The binder covered a surface made mostly of strands and their adjoining loops, with a small contribution from a helix. That surface belonged to a SecDF P1 head subdomain domain-containing protein from Paracoccus, and the binder was a nanobody of 117 residues.

Target sequence: MSLIRPIIAGAMTLLALVSPAMAETLNLRVTGGQISDSGDTLNVELARQSQRDFATFTQLHVGQRMAIMLDDKVLISPMLRGPIFASSGQLSLPLLLSPEEVVALRDRLGSGKLFLRVTAPAQ

Starting nanobody: QVQLVESGGGLVQAGGSLRLSCAASGIYFDYYFMAWYRQDPGKQRALVARIGDERHIIYDDSVKGRFTISRDNAKNTVHLQMNSLKPEDTAVYYCNAFNIFSGTDYWGQGTQVTVSS

In silico complex, binder last:
């Protein structure tokens, strides 16, 4: 007389399948700025429309991690807690650049044609 | 109201170690550069270390290889691990938080570090 033991079905942990993440991108127009004497901080002034666009973008992406980029380098990547109003019209961003890259960036700031790129996952 | 509270200072012999901590309240840490400054009697505060995220760290040359700054955004704390301490490291150490979007900063009250020979 054999007892049939119940087979304990293992819990299948289903990892959520996610579609490839789409990134949304915003370009911020820089109207002025300077690099600190040590070369470790980029202070920029944003065009007024870019200030409004940044507030809207950050509100739309609350709860997500945003990246602020110079060219293809991520300067900072905060988790968004609410809309960001650059109330002074200025941002202070960390730099980790070579001395040659700092010189080149100073020249670009003087030209008035610098953009920052902001990215967040698509909603 | 924003508050930064330093702890972990004290008296230590040369070659010893201390770990400074700064507990922040009233701010969202991700929006801030966090830093440690020192002040010698009769001098202005000088940057010791600054951290944006773990890839954007700056040290004063005199402390490179001996001090390590770190931050824990979940606990709203920043730390300074101070190893191989020397008498010239004797100073009041201040925590600083700088808002990258508003340009506002905040300071702690300071903690004394004294290194005896």
């Amino acid at each position: 007389m054999s007892l049939i033991r119940p087979i304990i079905a293992g819990a299948m942990t289903l990892l959520a399948l996610v579609s490839p993440a789409m990134a949304e991108t915003l370009n911020l127009r820089v109207t002025g700025g300077q690099i600190s004497d040590s070369g470790d901080t980029l202070n920029v002034e944003l065009a007024r429309q870019s200030q409004r666009d940044f507030a809207t973008f950050t509100q739309l992406h609350v709860g997500q991690r945003m990246a602020i980029m110079l060219d293809d380098k991520v300067l900072i990547s905060p988790m968004l807690r609410g809309p960001i109003f650059a109330s002074s019209g200025q941002l202070s961003l960390p730099l980790l650049l070579s001395p040659e890259e700092v010189v080149a960036l100073r020249d670009r700031l003087g030209s008035g044609k610098l953009f920052l790129r902001v990215t967040a996952p698509a909603q | 109201q924003v508050q930064l509270v330093e702890s972990g200072g004290g008296l230590v012999q040369a070659g010893g170690s201390l770990r400074l901590s700064c507990a922040a309240s009233g701010i969202y840490f991700d929006y801030y550069f966090m830093a440690w400054y020192r002040q010698d009697p009769g001098k202005q505060r000088a940057l010791v270390a600054r951290i944006g995220d773990e890839r954007h760290i700056i040290y004063d040359d005199s402390v490179k290889g001996r001090f390590t700054i770190s931050r824990d955004n979940a606990k709203n704390t920043v730390h300074l691990q101070m190893n191989s301490l020397k008498p010239e490291d004797t100073a009041v150490y201040y925590c600083n938080a700088f808002n990258i979007f508003s340009g506002t900063d905040y300071w702690g009250q300071g903690t004394q570090v004294t290194v005896s020979s």

All structures here were computed, and every judgement about binding came from a prediction of the interface rather than a measurement. Residues are numbered sequentially along each chain, not by an antibody scheme. Each variant was built on the incumbent, the best design up to that point, and compared with it.

## Variant 1: position 30

Once glutamate was introduced in place of the binder's Asp30, the predicted interaction with the target strengthened. In CDR1, the aspartate had made a hydrogen bond to the backbone of target Met79. Glutamate kept that bond, lay against Met79 and formed a salt bridge with target Arg65. Its extra methylene probably let the acid reach both partners more comfortably. This variant became the incumbent.

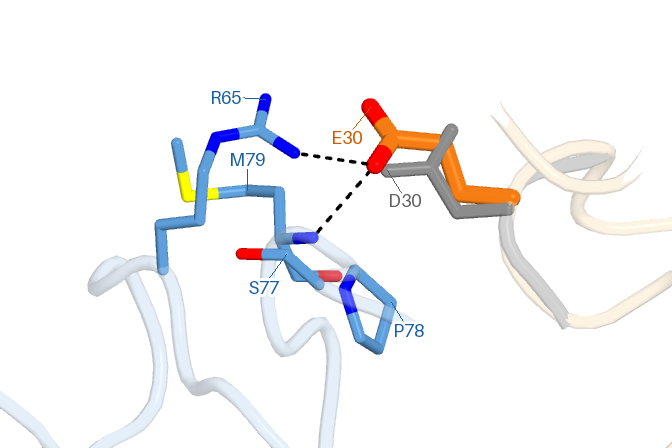
Glutamate in place of Asp30 near target Arg65 and Met79, with the old side chain gray, the new one orange and the target's residues blue. The close-ups each come from a single predicted structure, whose polar contacts are dashed; the text counts only contacts that most of the models share.

## Variant 2: position 101

The change was aspartate in place of the binder's Phe101, and the predicted effect was a far looser hold on the target. The CDR3 phenylalanine had sat among target Phe54, Met66, Ile76, Ile84 and Leu91, all hydrophobic. With aspartate, the binder could not be placed reliably. Trading a large ring for a small, charged group probably left this pocket both unfilled and chemically mismatched.

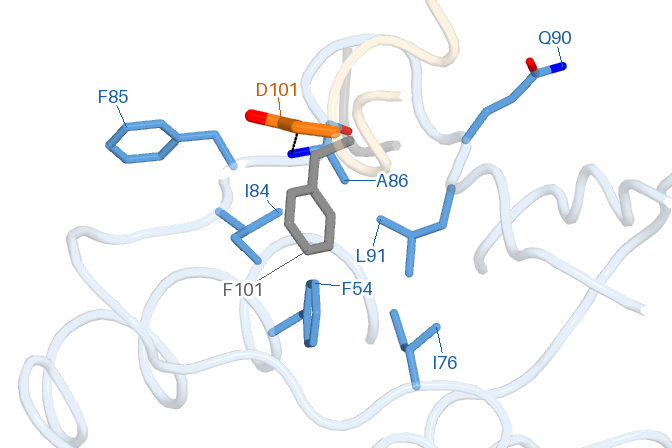
Aspartate in place of Phe101, with target Phe54, Ile76, Ile84 and Leu91.

## Variant 3: position 100

For proline in place of the binder's Ile100, the predicted outcome was a large loss of affinity. This CDR3 isoleucine had rested against target Ile76 and shared a backbone-to-backbone hydrogen bond with target Ser92. The variant had no dependable binding geometry. Proline lacks an amide hydrogen and restricts the main chain, so it may have disrupted the pairing with the target's strand.

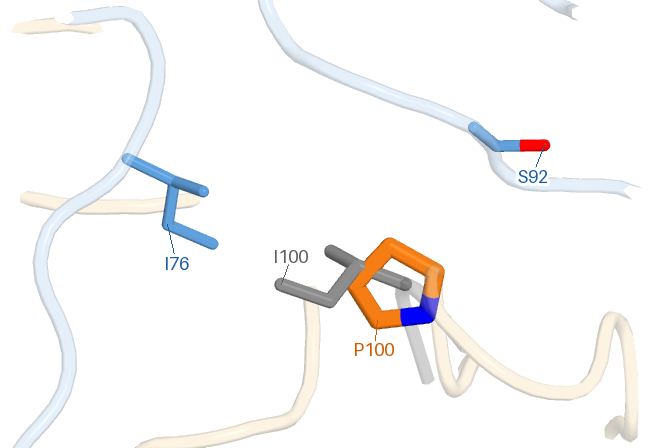
Proline in place of Ile100, with target Ile76 and Ser92.

## Variant 4: positions 50 and 98

With threonine in place of the binder's Arg50 and tryptophan in place of its Phe98, predicted binding was far weaker than the incumbent's. Arg50, in CDR2, had made a salt bridge with target Asp40 and a hydrogen bond with Thr41, while Phe98, in CDR3, had touched target Ser92. No convincing complex emerged. Threonine may have been too short or tryptophan too bulky, but their effects could not be separated.

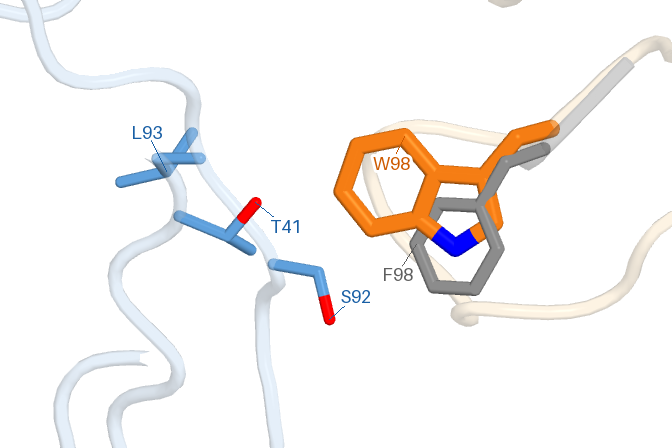
Tryptophan in place of Phe98, with target Thr41, Ser92 and Leu93.

## Variant 5: position 50

Where aspartate was put in place of the binder's Arg50, predicted affinity fell steeply. The arginine's links to target Asp40 and Thr41 gave way to an uncertain placement of the whole binder. Aspartate, like threonine, lacks arginine's reach and positive charge, and it would probably also be repelled by Asp40.

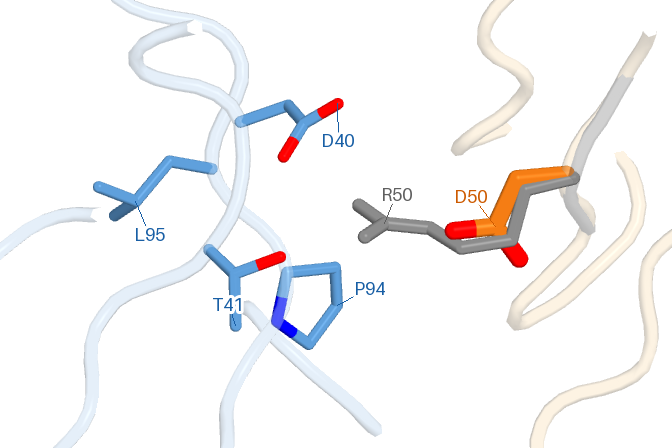
Aspartate in place of Arg50, laid onto the earlier design's pose, with target Asp40 and Thr41.

## Variant 6: positions 55 and 103

Once glutamate was introduced in place of the binder's Arg55 and leucine in place of its Gly103, the predicted interaction strengthened greatly. Position 55, in CDR2, stayed peripheral: arginine had grazed target Val74 and Leu96, and glutamate grazed only Leu96. In CDR3, the glycine had made no consistent contact, whereas leucine lay across target Gln90, Leu91 and Ser92. Covering that strand was a plausible source of the gain, though neither substitution was tested alone.

Elsewhere, the binder's Glu30, Tyr31 and Phe101 gained contacts with target Pro78, Leu80 and Ile68, respectively. Its Tyr28 lost a hydrogen bond to the backbone of target Met79, and its Arg50 lost the salt bridge with target Asp40, so neither link appeared indispensable. Both substitutions were carried forward.

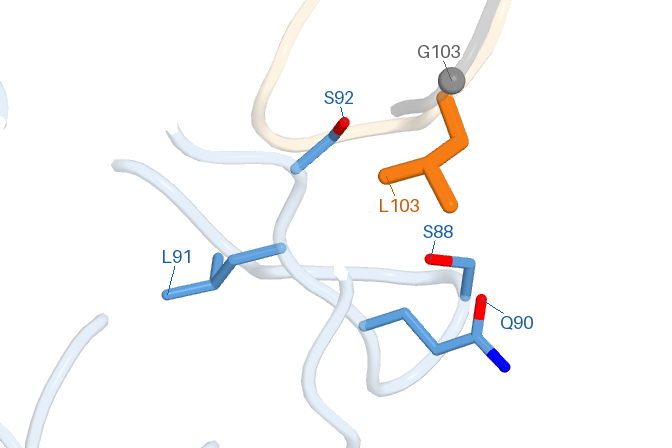
Leucine in place of Gly103, with target Gln90, Leu91 and Ser92.

## Variant 7: position 30

The change was aspartate in place of the binder's Glu30, and the predicted hold on the target was looser. Aspartate kept the same contacts with target Arg65, Pro78 and Met79, including the salt bridge, so that bridge alone could not explain the preference for glutamate. The binder's Tyr28 gained contact with target Met79 and a hydrogen bond to its backbone, while its Tyr31 lost target Leu80. The shorter acid may have seated CDR1 less well, and glutamate stayed.

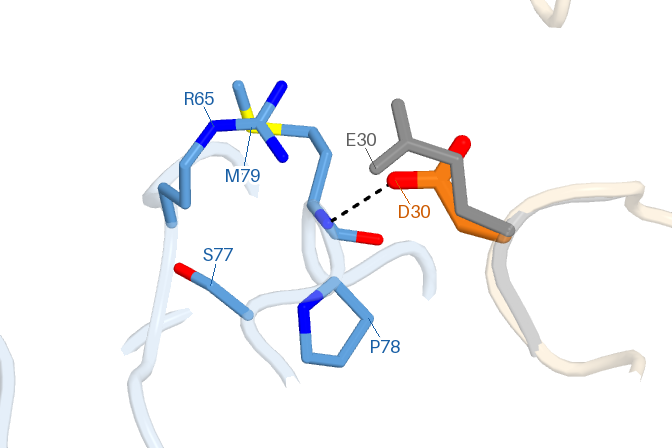
Aspartate in place of Glu30, with target Arg65, Pro78 and Met79.

## Variant 8: position 28

For arginine in place of the binder's Tyr28, the predicted outcome was a large loss of affinity. The CDR1 tyrosine had lain against target Arg81, and without it the binder found no reliable position. Aromatic rings pair well with arginine side chains, so losing the ring may have mattered, possibly compounded by repulsion between two positive charges.

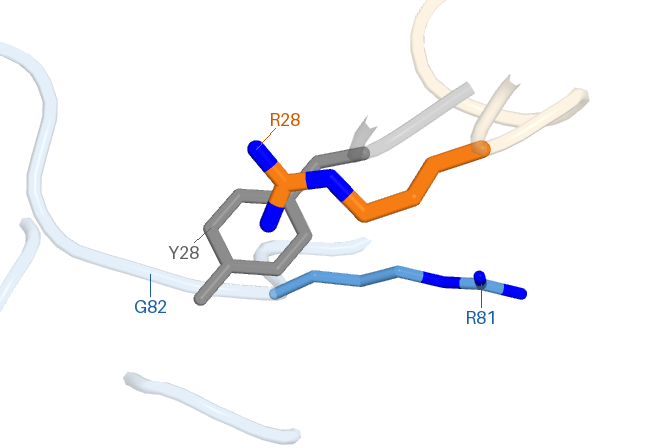
Arginine in place of Tyr28, with target Arg81 and Gly82.

## Variant 9: position 31

With arginine in place of the binder's Tyr31, predicted binding was far weaker than the incumbent's. This CDR1 tyrosine had nestled against target Pro78, Leu80 and Ile84 while hydrogen bonding to the backbone of Arg81 and Gly82. The variant's arrangement on the target was uncertain. Arginine can donate hydrogen bonds, but its flexible, charged side chain probably suited the nonpolar parts of this loop poorly.

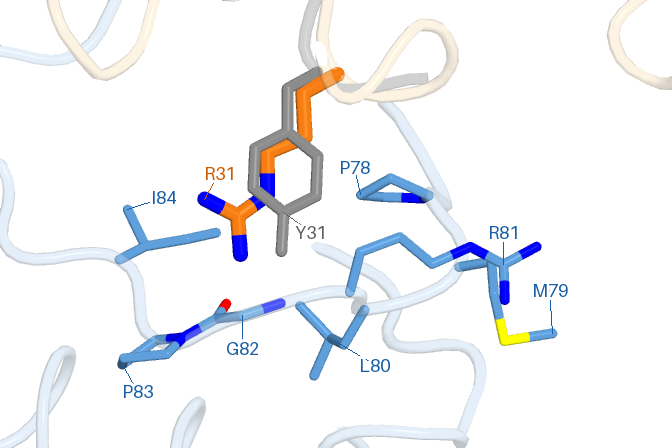
Arginine in place of Tyr31, laid onto the earlier design's pose, with the target loop from Pro78 to Ile84.

## Variant 10: position 28

Where histidine was put in place of the binder's Tyr28, predicted affinity dropped sharply. No trustworthy complex remained to show what became of the contact with target Arg81. Histidine is aromatic and mostly neutral, so charge repulsion could not be the whole story at this position. Tyrosine's larger ring may have mattered, although its single contact did not explain so large an effect.

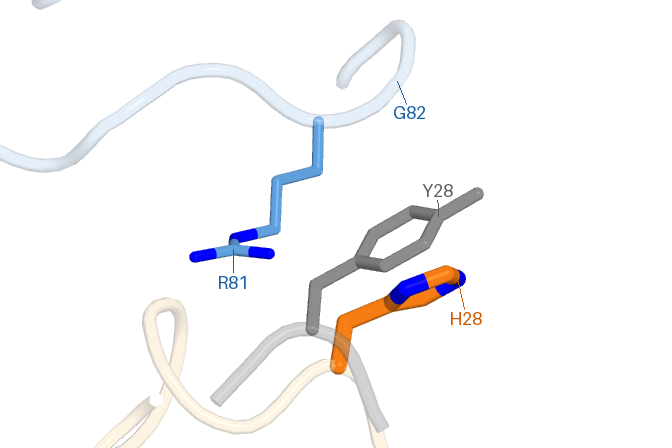
Histidine in place of Tyr28, with target Arg81 and Gly82.

## Variant 11: positions 31 and 33

Once phenylalanine was introduced in place of the binder's Tyr31 and proline in place of its Phe33, the predicted interaction weakened greatly. Tyr31 had bonded to the backbone of target Arg81 and Gly82, and Phe33, also in CDR1, had covered target Ser92, Leu93 and Pro94. The variant could not be positioned with confidence. Either losing the tyrosine hydroxyl or exchanging an aromatic ring for a constraining proline could have been responsible.

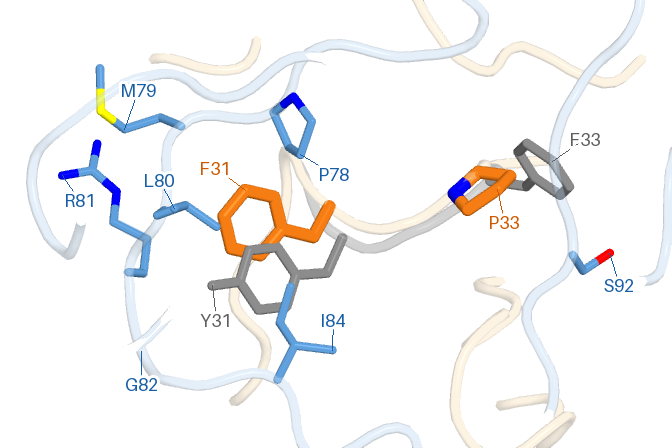
Phenylalanine in place of Tyr31 and proline in place of Phe33, laid onto the earlier design's pose, with target Arg81, Gly82, Ile84 and Ser92.

## Variant 12: position 52

The change was alanine in place of the binder's Gly52, and the predicted hold on the target was tighter. The CDR2 glycine had made no lasting contact, but alanine met target Pro94, and the binder's Ile100 gained side-by-side contact with target Ser92. The methyl group probably filled a small gap beside the nonpolar proline ring. This variant became the incumbent.

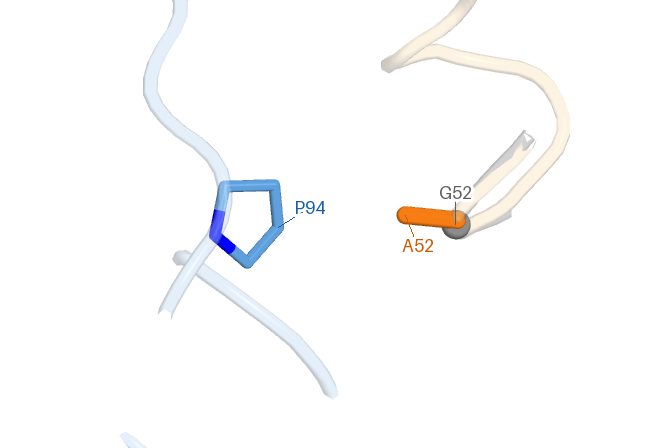
Alanine in place of Gly52, with target Pro94.

## Variant 13: position 101

For isoleucine in place of the binder's Phe101, the predicted outcome was a large loss of affinity. The ring had been surrounded by target Phe54, Ile68, Ile84 and Leu91, whereas isoleucine yielded no credible complex. Hydrophobic character alone seemed insufficient, and the smaller, branched side chain probably could not fill the space as a flat ring did.

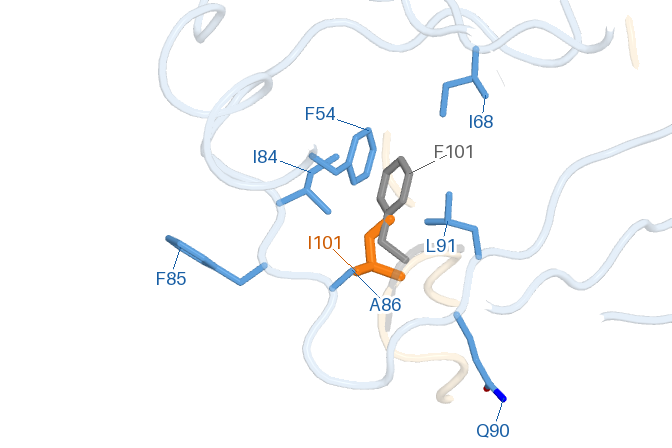
Isoleucine in place of Phe101, with target Phe54, Ile68, Ile84 and Leu91.

## Variant 14: position 31

With lysine in place of the binder's Tyr31, predicted binding was far weaker than the incumbent's. As with arginine, the binder's position became uncertain. Lysine probably could not reproduce tyrosine's combination of a broad face against target Pro78, Leu80 and Ile84 with hydrogen bonds to the loop's backbone.

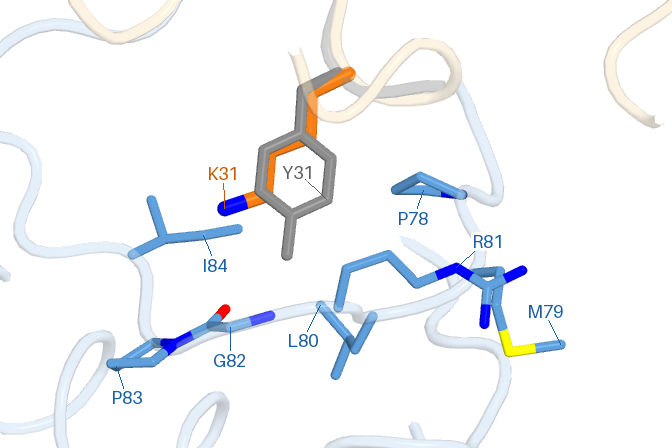
Lysine in place of Tyr31, laid onto the earlier design's pose, with the target loop from Pro78 to Ile84.

## Variant 15: position 101

Where tyrosine was put in place of the binder's Phe101, predicted affinity fell a long way. The ring still touched target Phe54, Ile84 and Leu91, but no longer Ile68. The binder's Tyr31 also lost target Pro78, and its Leu103 lost target Leu91. The added hydroxyl was probably hard to accommodate in a snug, nonpolar pocket and may have disturbed the surrounding fit.

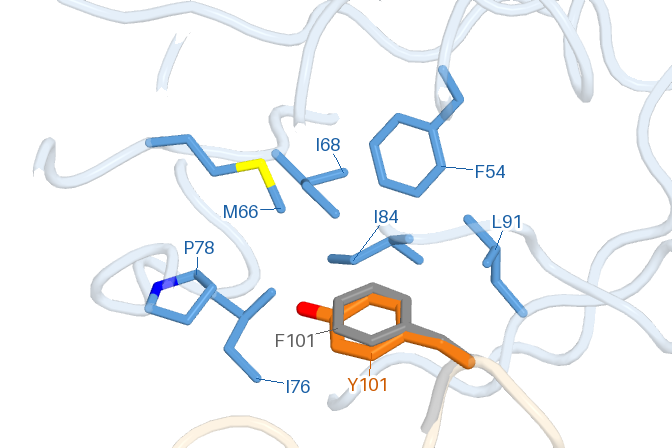
Tyrosine in place of Phe101, with target Phe54, Ile68, Ile84 and Leu91.

## Variant 16: position 33

Once threonine was introduced in place of the binder's Phe33, the predicted interaction weakened. Phenylalanine had spanned target Ser92, Leu93 and Pro94, but threonine made no consistent contact, presumably being too short. The binder's Tyr28 regained its contact and hydrogen bond with target Met79, and its Arg50 exchanged the bond to target Thr41 for a salt bridge with Asp40. Its Tyr31 lost target Leu80. The recovered polar links did not appear to make up for the lost surface.

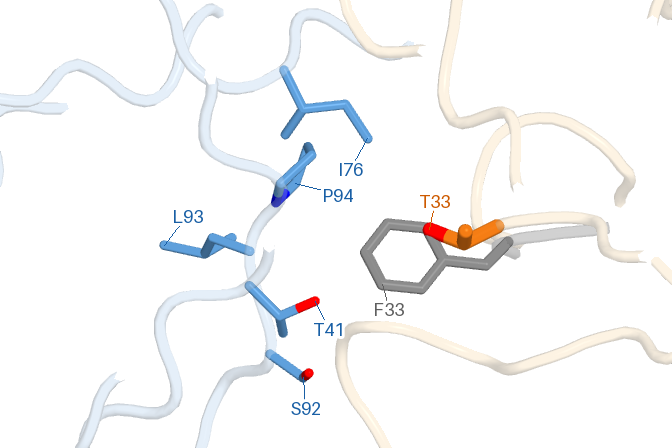
Threonine in place of Phe33, with target Ser92, Leu93 and Pro94.

## Variant 17: positions 28 and 53

The changes were alanine in place of the binder's Tyr28 and tyrosine in place of its Asp53, and the predicted hold on the target was far looser. Alanine still touched target Arg81. In CDR2, aspartate had only brushed target Leu75 and Ile76, while tyrosine leaned on Ile76 and Ser77. The binder's Ile100 lost its side-by-side contact with target Ser92. Losing the ring at position 28 would fit the earlier results there, but crowding at position 53 could also have contributed.

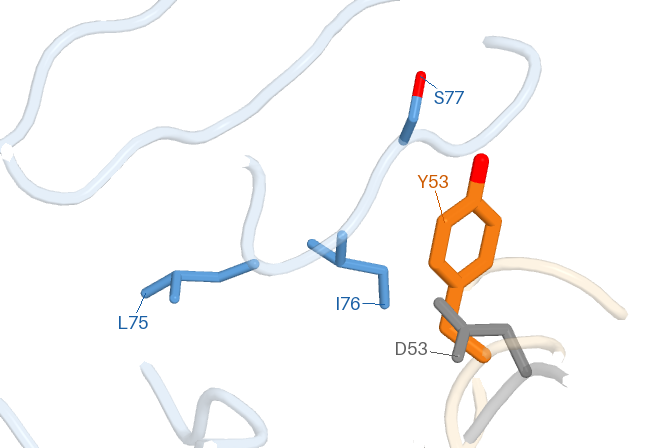
Tyrosine in place of Asp53, with target Leu75, Ile76 and Ser77.

## The resulting design

The best design overall was variant 12, which carried Glu30, Ala52, Glu55 and Leu103. Its interface was modelled with confidence, and it was predicted to bind far better than the starting nanobody.

Final nanobody: QVQLVESGGGLVQAGGSLRLSCAASGIYFEYYFMAWYRQDPGKQRALVARIADEEHIIYDDSVKGRFTISRDNAKNTVHLQMNSLKPEDTAVYYCNAFNIFSLTDYWGQGTQVTVSS

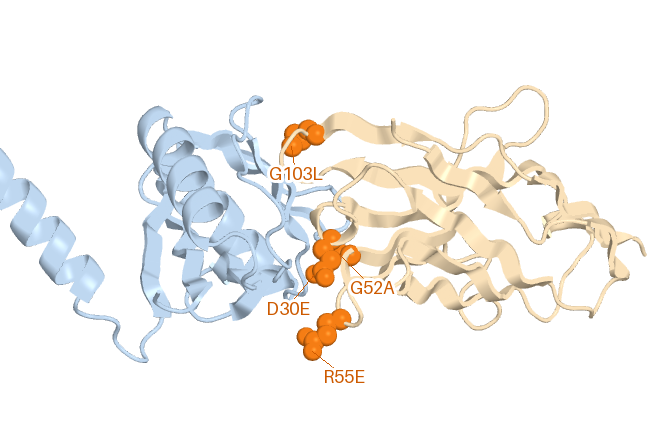
The whole final complex, with the target pale blue, the binder pale orange and the side chains that differ from the start as orange spheres.

## What the target wanted

The predictions favored phenylalanine at binder position 101, in the pocket formed by target Phe54, Ile68, Ile84 and Leu91. Charged, branched and hydroxyl-bearing replacements all fared far worse. Along the target stretch from Gln90 to Pro94, they favored the binder's Ile100 with its backbone bond to the strand, a large ring at position 33 and alanine over glycine at 52. Leucine at 103 was favored in combination with glutamate at 55.

Against the target loop from Pro78 to Ile84, the predictions favored tyrosines at binder positions 28 and 31, with glutamate over aspartate at 30, beside target Arg65. Arginine remained the preferred residue at binder position 50, near target Asp40 and Thr41, even without its salt bridge.

They argued against proline at binder position 100, an acid at 50, positive charges at 28 or 31, and smaller side chains at 28 or 33. The designs with better predicted binding kept their aromatic residues and added nonpolar contact around them, sometimes at the cost of a polar link.